# Shaping a minibinder against an abasic site processing protein

The target is the abasic site processing protein from Paracoccaceae.

Target sequence: MPGRIFLDQDGAALADHFGVAPADTPTGVDLAPDEELALVLPGKLITARWGMIPKGAVNARGRPVMEKLVNIRSETLHEKTAFAKIQHNRAVLPASGWYEWTGKTGRKTRWRISAPDQPLLAFAAIYDVWHMPGGRELVSFATLTCEPNADVRDIHHRMPVLLDDPAAWLAGEARPMRPAPDGTLTVEKSEL

Starting binder sequence: MDIKDLMKEKGVKSPQLLWVIKEYLRLELREEGIAEPTEEEFIRKFEEILQDPEFRRMLGLPQ

Backbone model:
Amino acid sequence: MPGRIFLDQDGAALADHFGVAPADTPTGVDLAPDEELALVLPGKLITARWGMIPKGAVNARGRPVMEKLVNIRSETLHEKTAFAKIQHNRAVLPASGWYEWTGKTGRKTRWRISAPDQPLLAFAAIYDVWHMPGGRELVSFATLTCEPNADVRDIHHRMPVLLDDPAAWLAGEARPMRPAPDGTLTVEKSEL
Amino acid sequence: MDIKDLMKEKGVKSPQLLWVIKEYLRLELREEGIAEPTEEEFIRKFEEILQDPEFRRMLGLPQ
Repeated sequence: MPGRIFLDQDGAALADHFGVAPADTPTGVDLAPDEELALVLPGKLITARWGMIPKGAVNARGRPVMEKLVNIRSETLHEKTAFAKIQHNRAVLPASGWYEWTGKTGRKTRWRISAPDQPLLAFAAIYDVWHMPGGRELVSFATLTCEPNADVRDIHHRMPVLLDDPAAWLAGEARPMRPAPDGTLTVEKSEL
Repeated sequence: MDIKDLMKEKGVKSPQLLWVIKEYLRLELREEGIAEPTEEEFIRKFEEILQDPEFRRMLGLPQ
């Protein structure tokens, strides 16, 4: 489950990589939920809030969802009524890599996860839009997760869905929501 | 008192609305050149938008 990413590619580099119009987007060594991050939509690059605020979503008891969503399990996305209207709002969260923690409270080890052969990872995401007065749109998103591959499974029981063809995902093509192939990720102890 | 406490005091009950309205205020303040708003700046902006009937309807407040 990613809850922190790093991104060292600016909006011009992202736009070039994904074939979309450029925009100014943030970079950083420690990007977190509730922040505005770079997000790729079909045909454009925007900034959007990591932590989806699903419009009108209700829980199983029929009450408003009380928590924002950072990650959604890809295995159950199509089964949940809360996502029925937005499950096709496809986006990509670009990242150079992400962090995971192991250990006990007060003695956590941080692990930095990246792909040595890929300077940029494409996390599958879905988004929702709140239409505010005066025509302003507030976009928020959640990343999709899956079971971990061998590289990650000793670190965490979930991993982001990493897209091998982000363009096909954004175009609406059915894609397997599977872990990245074993051996494609490097997991390093991080001092920060 | 912070902006979320004020919004609750004014009758905003939905956690989703609390988050969405604060994010809207942040963006409006950024357009005014305020990148890191104080709670007082958030409160000022919120009191301004309460004058807009469209926002009052969104919040479920009397017109």

All structures and binding effects described here are computed predictions, not measurements.

## Binder helix 2 and the target's nonpolar side chains

Predicted binding for the V20W variant is weaker than for the starting design, which remains the reference, meaning the best design so far. The binder's V20 sits against the target's I53, W130 and M132. With tryptophan there, no reliable bound arrangement emerges, so the large ring may not fit.

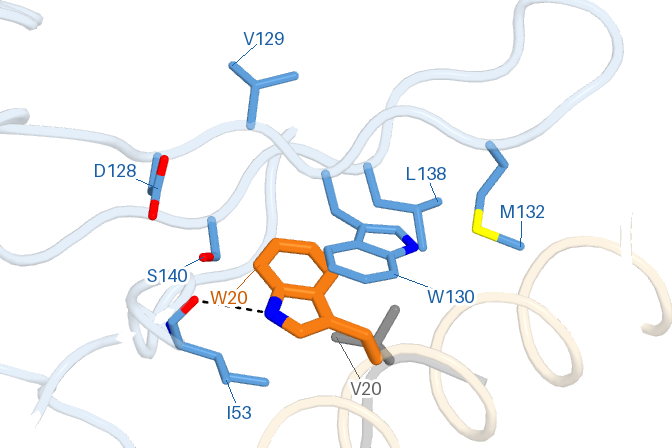
V20W beside target I53, W130 and M132, with the old side chain gray, the new one orange and target residues blue. Here and below, any dashes link polar atoms that lie close in one sampled model; the text goes by what most predictions agree on, which may be fewer bonds.

Next comes L27V, and predicted binding holds about steady. The binder's leucine touches the target's R136 and L138, while the shorter valine reaches only R136. An unfavorable approach between binder E23 and target E36, both negative, also disappears, perhaps offsetting the lost contact. The reference keeps L27.

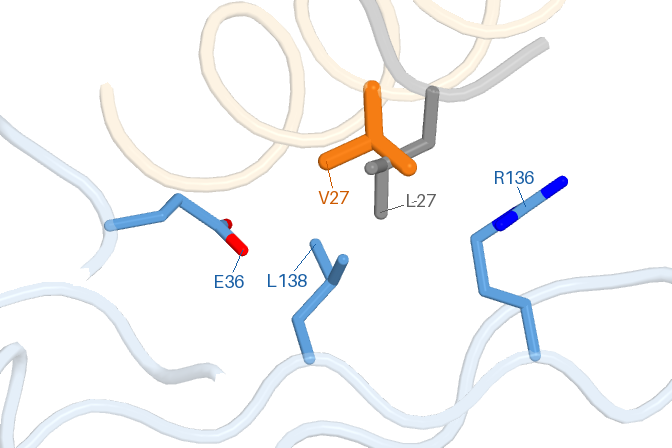
L27V with target E36, R136 and L138.

## Around target M132, P133 and R136

The expected effect of I21M together with M58L is stronger binding. Binder I21 has no consistent target contact, and M21 only grazes the target's M132. On binder helix 4, L58 rests against target M132 and P133, as methionine did. The less flexible leucine may suit this nonpolar patch, but neither mutation is tested alone, so neither can take the credit. Both enter the reference.

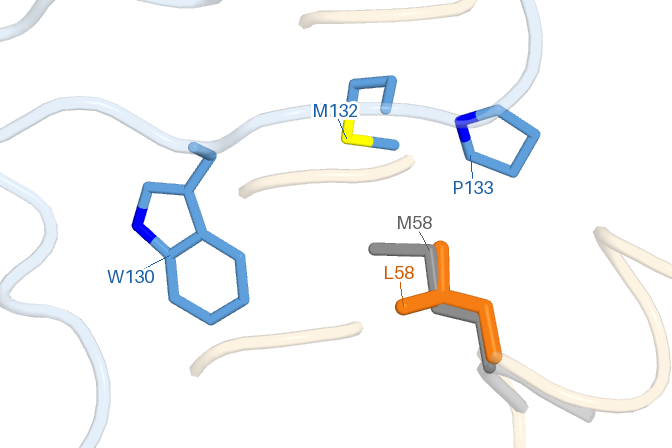
M58L with target W130, M132 and P133.

With E31D, the binder is predicted to hold the target more tightly. Glutamate and aspartate at this helix 2 position both form a salt bridge, a pairing of opposite charges, with the target's R136. The shorter aspartate may give up less freedom of motion in doing so. Binder Q16 also gains a hydrogen bond to the backbone of target A57, so the cause is uncertain. D31 is carried forward.

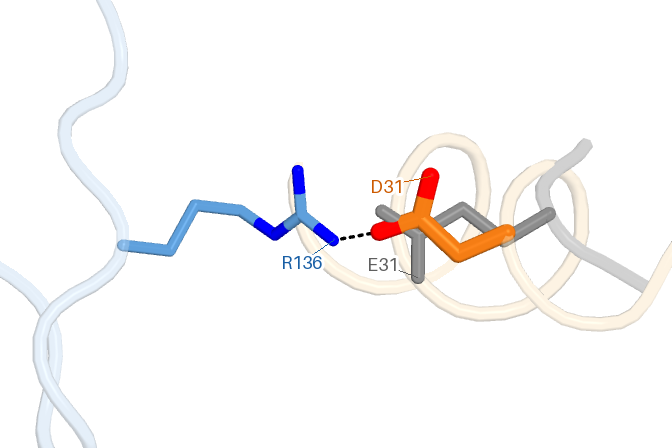
E31D with target R136.

## The target's loop and the strands at E36 and R49

According to the prediction, Q16N with L27Y leaves the binder about as good at holding the target as before. Binder N16 keeps a hydrogen bond to the backbone of target P54, exchanges the one to A57 for one to M66, and leans on I53 instead of W130. Binder Y27 retains contact with target R136 and L138 and adds a hydrogen bond to E36. Gains and losses may cancel, and neither mutation is kept.

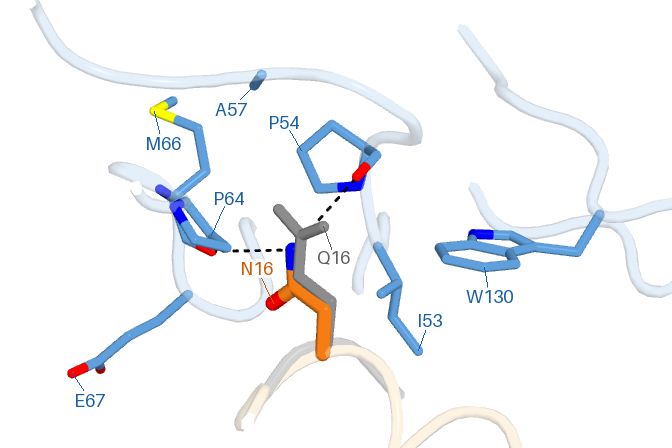
Q16N with target I53, P54, A57, M66 and W130.

Computed binding for the E23Y variant is stronger than for the reference. Binder E23, on helix 2, forms a salt bridge with the target's R49 but lies close to its negatively charged E36. Tyrosine gives up the bridge while staying against R49 and L138, and it hydrogen bonds to E36 and to the backbone of target R49 and V139. A neutral ring with a hydroxyl tip plausibly removes the repulsion while satisfying polar groups on these strands. Y23 joins the reference.

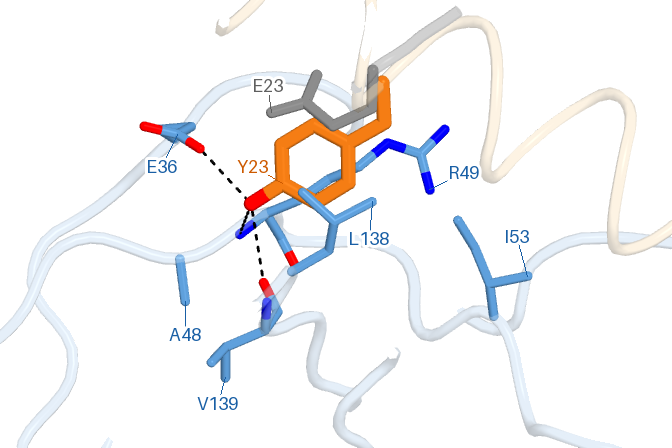
E23Y with target E36, R49, L138 and V139.

## Contacts with target R136 and W130

The predicted effect of Y24I is much weaker binding. Binder Y24 lies across the target's M132, R136 and L138, and isoleucine fails to reach R136. Other parts of helix 2 lose contacts too: Q16 with target I53, V20 with target M132, and Y23 with the backbone of target R49. The broad ring may help seat the whole helix, and the reference keeps it.

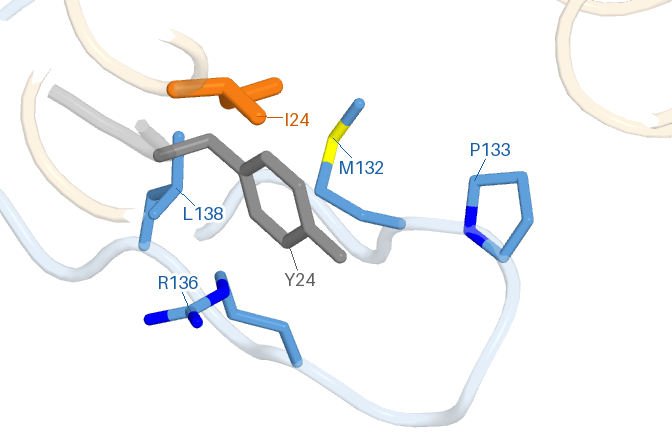
Y24I with target M132, R136 and L138.

With E28M, the binder is expected to grip the target less firmly. Methionine still touches the target's R136 but cannot replace the salt bridge made by binder E28. Binder Y23 also loses its bond to the backbone of target R49. Nonpolar contact alone seems a poor match for the charged arginine, and the mutation is dropped.

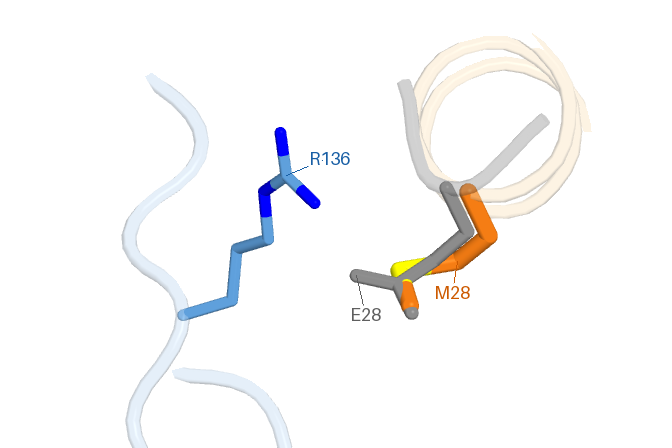
E28M with target R136.

According to the prediction, Q16Y combined with F55W makes the binder far worse at holding the target. Binder Y16 keeps glutamine's partners and adds target P54, A57 and P64. On helix 4, W55 touches target M132 as well as P133, and binder L58 gains contact with P133. The visible loss is the bond from binder Y23 to the backbone of target R49. These contacts do not readily explain so large a drop, and neither mutation can be singled out. Both are discarded.

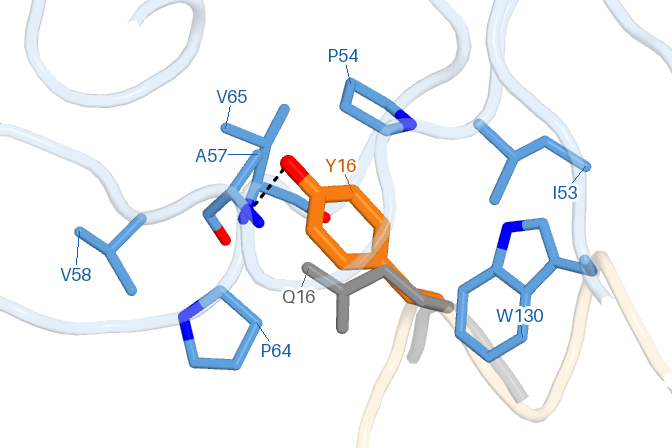
Q16Y with target I53, P54, A57, P64, V65 and W130.

Modelled binding for the Q16E variant is weaker than for the reference. Binder Q16 nestles against target I53 and W130 and hydrogen bonds to the backbone of V65, whereas glutamate keeps only W130. Unlike glutamine's amide, a carboxylate cannot donate a hydrogen bond to a backbone carbonyl, which may explain the loss. Binder Y23 again loses its bond to target R49. Q16 stays.

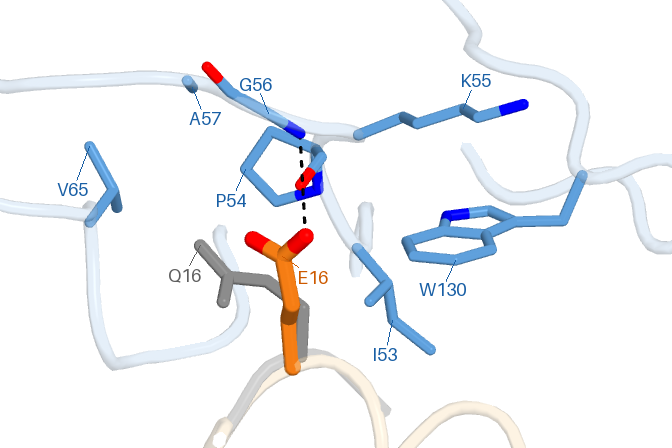
Q16E with target I53, V65 and W130.

For Y24E, predicted binding deteriorates sharply. The binder's tyrosine covers target M132, R136 and L138, while the glutamate variant cannot be placed on the target with any certainty. An acid might seem a natural partner for R136, but this result and Y24I together suggest that the site needs a broad aromatic surface. The reference is unchanged.

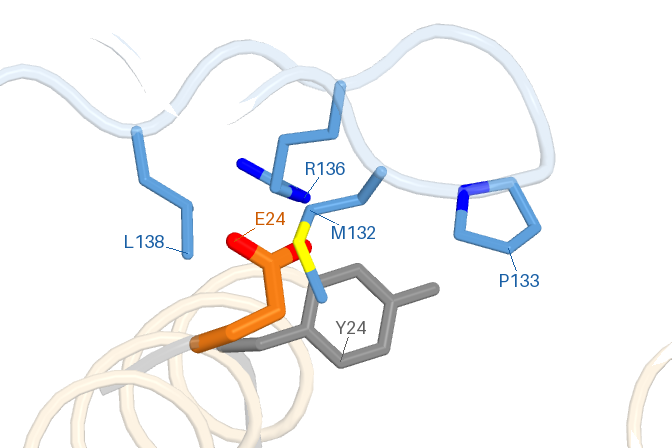
Y24E, laid onto the earlier design's pose, with target M132, R136 and L138.

## The nonpolar face of binder helix 2

The expected effect of L27V, now made in the current reference, is stronger binding. Here leucine and valine both touch only the target's R136, and the differences lie elsewhere. Binder W19 gains target M66, binder Y23 settles against target V139, and binder L58 gains target P133, while binder V20 loses target M132. The smaller side chain may let the binder seat differently now that M21, Y23, D31 and L58 are present. V27 is adopted, showing that a mutation that is neutral in one background can be worth testing in another.

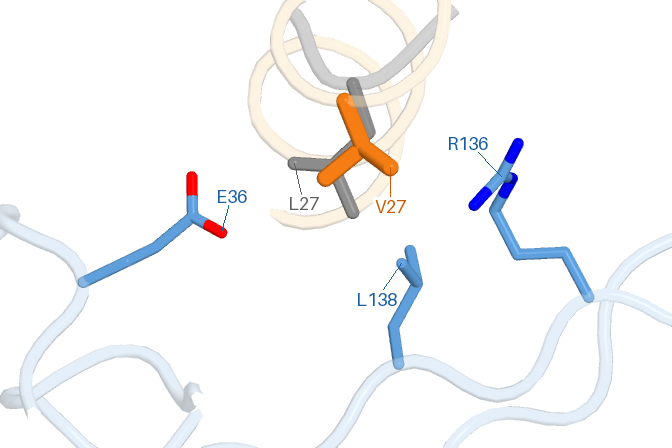
L27V with target E36, R136 and L138.

With V20W in this new background, the binder is predicted to bind far less tightly. Valine contacts the target's I53 and W130, whereas tryptophan leaves I53 and lies against V129, W130 and L138. Binder Y23 gains a hydrogen bond to target E36 and binder F55 reaches target M132, but binder Q16 and W19 lose target W130 and M66, respectively. Both V20W results fit the idea that bulk here disturbs the neighboring contacts. V20 is retained.

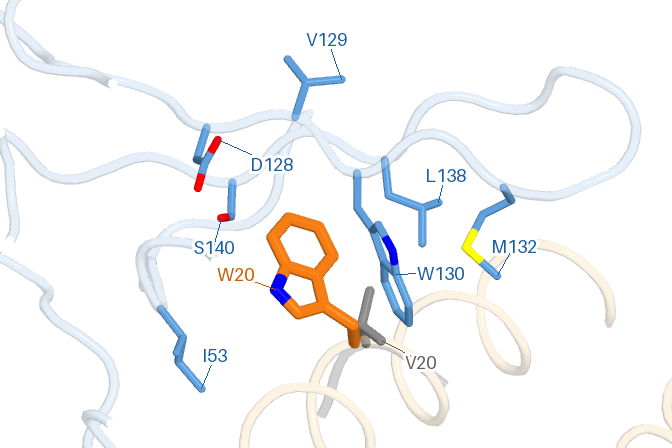
V20W with target I53, V129, W130 and L138.

## The charges at target E36 and R136

According to the prediction, R30N makes the binder worse at holding the target. Binder R30, on helix 2, forms a salt bridge with the target's E36, while the shorter, neutral asparagine finds no lasting partner. Binder W19 also slips away from target M66 and E67. Reach and positive charge probably both matter here, and R30 stays.

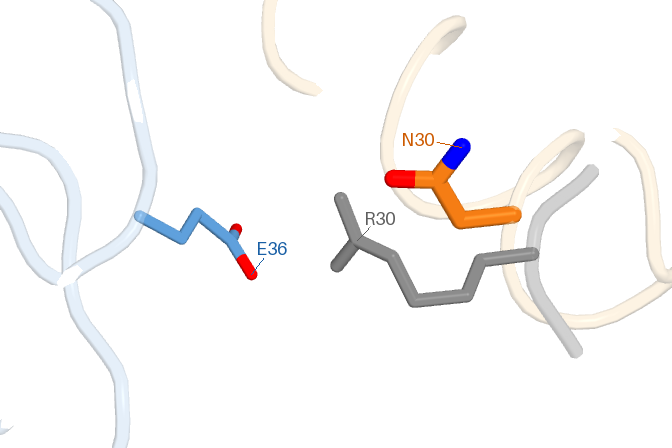
R30N with target E36.

Computed binding for the E28Q variant is about level with the reference. The salt bridge from binder E28 to target R136 becomes a hydrogen bond. Set beside E28M, this suggests that the position needs a polar partner for the arginine more than it needs a full charge. The reference keeps E28.

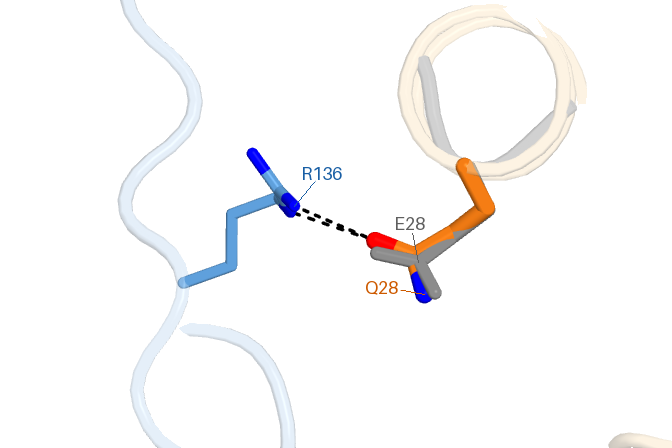
E28Q with target R136.

For Y23R, predicted binding falls steeply. The binder's new arginine forms a salt bridge with target E36, but the bridge from binder R30 to that same residue disappears. Arginine keeps the hydrogen bond to the backbone of target V139, yet loses the one to R49 and the ring's close fit against E36 and V139. Binder V20 regains target M132. The new bridge may merely replace an existing one while bringing a positive charge beside target R49. The mutation is not kept.

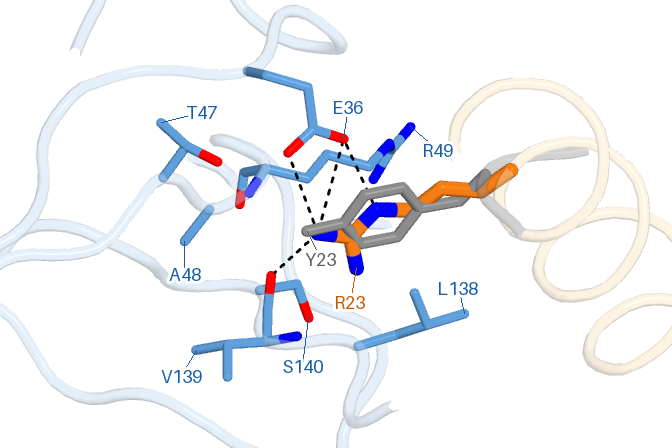
Y23R with target E36, R49, L138 and V139.

## The whole interface

The best design carries I21M, E23Y, L27V, E31D and M58L. It is predicted to bind far better than the starting design, and its interface is modelled with confidence.

Final binder sequence: MDIKDLMKEKGVKSPQLLWVMKYYLRVELRDEGIAEPTEEEFIRKFEEILQDPEFRRLLGLPQ

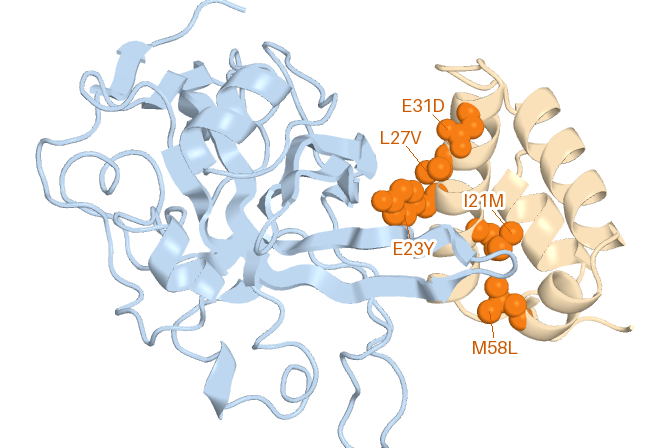
The final complex, with the target pale blue, the binder pale orange and the side chains that differ from the start as orange spheres.

The predictions favor an interface carried by binder helix 2. At one end, P15, L17 and W19 supply nonpolar contact, a neutral amide at position 16 bonds to the backbone of the target's loop, and a small hydrophobic residue at 20 fits against target I53 and W130. In the middle, tyrosine is favored at both 23 and 24, the first bonding to the backbone of the target's strands and the second covering target M132, R136 and L138. With these in place, a compact valine suits position 27.

Farther along, the predictions favor arginine at binder position 30 for target E36, with glutamate or glutamine at 28 and aspartate at 31 for target R136. On binder helix 4, E54, F55 and L58 rest against target P133, although the leucine's benefit is seen only together with M21.

The changes to avoid, by these predictions, are tryptophan at binder position 20, an acid at 16, a charge of either sign at 23, loss of the ring at 24, a nonpolar residue at 28, loss of the arginine at 30, and the bulky pairing of Y16 with W55.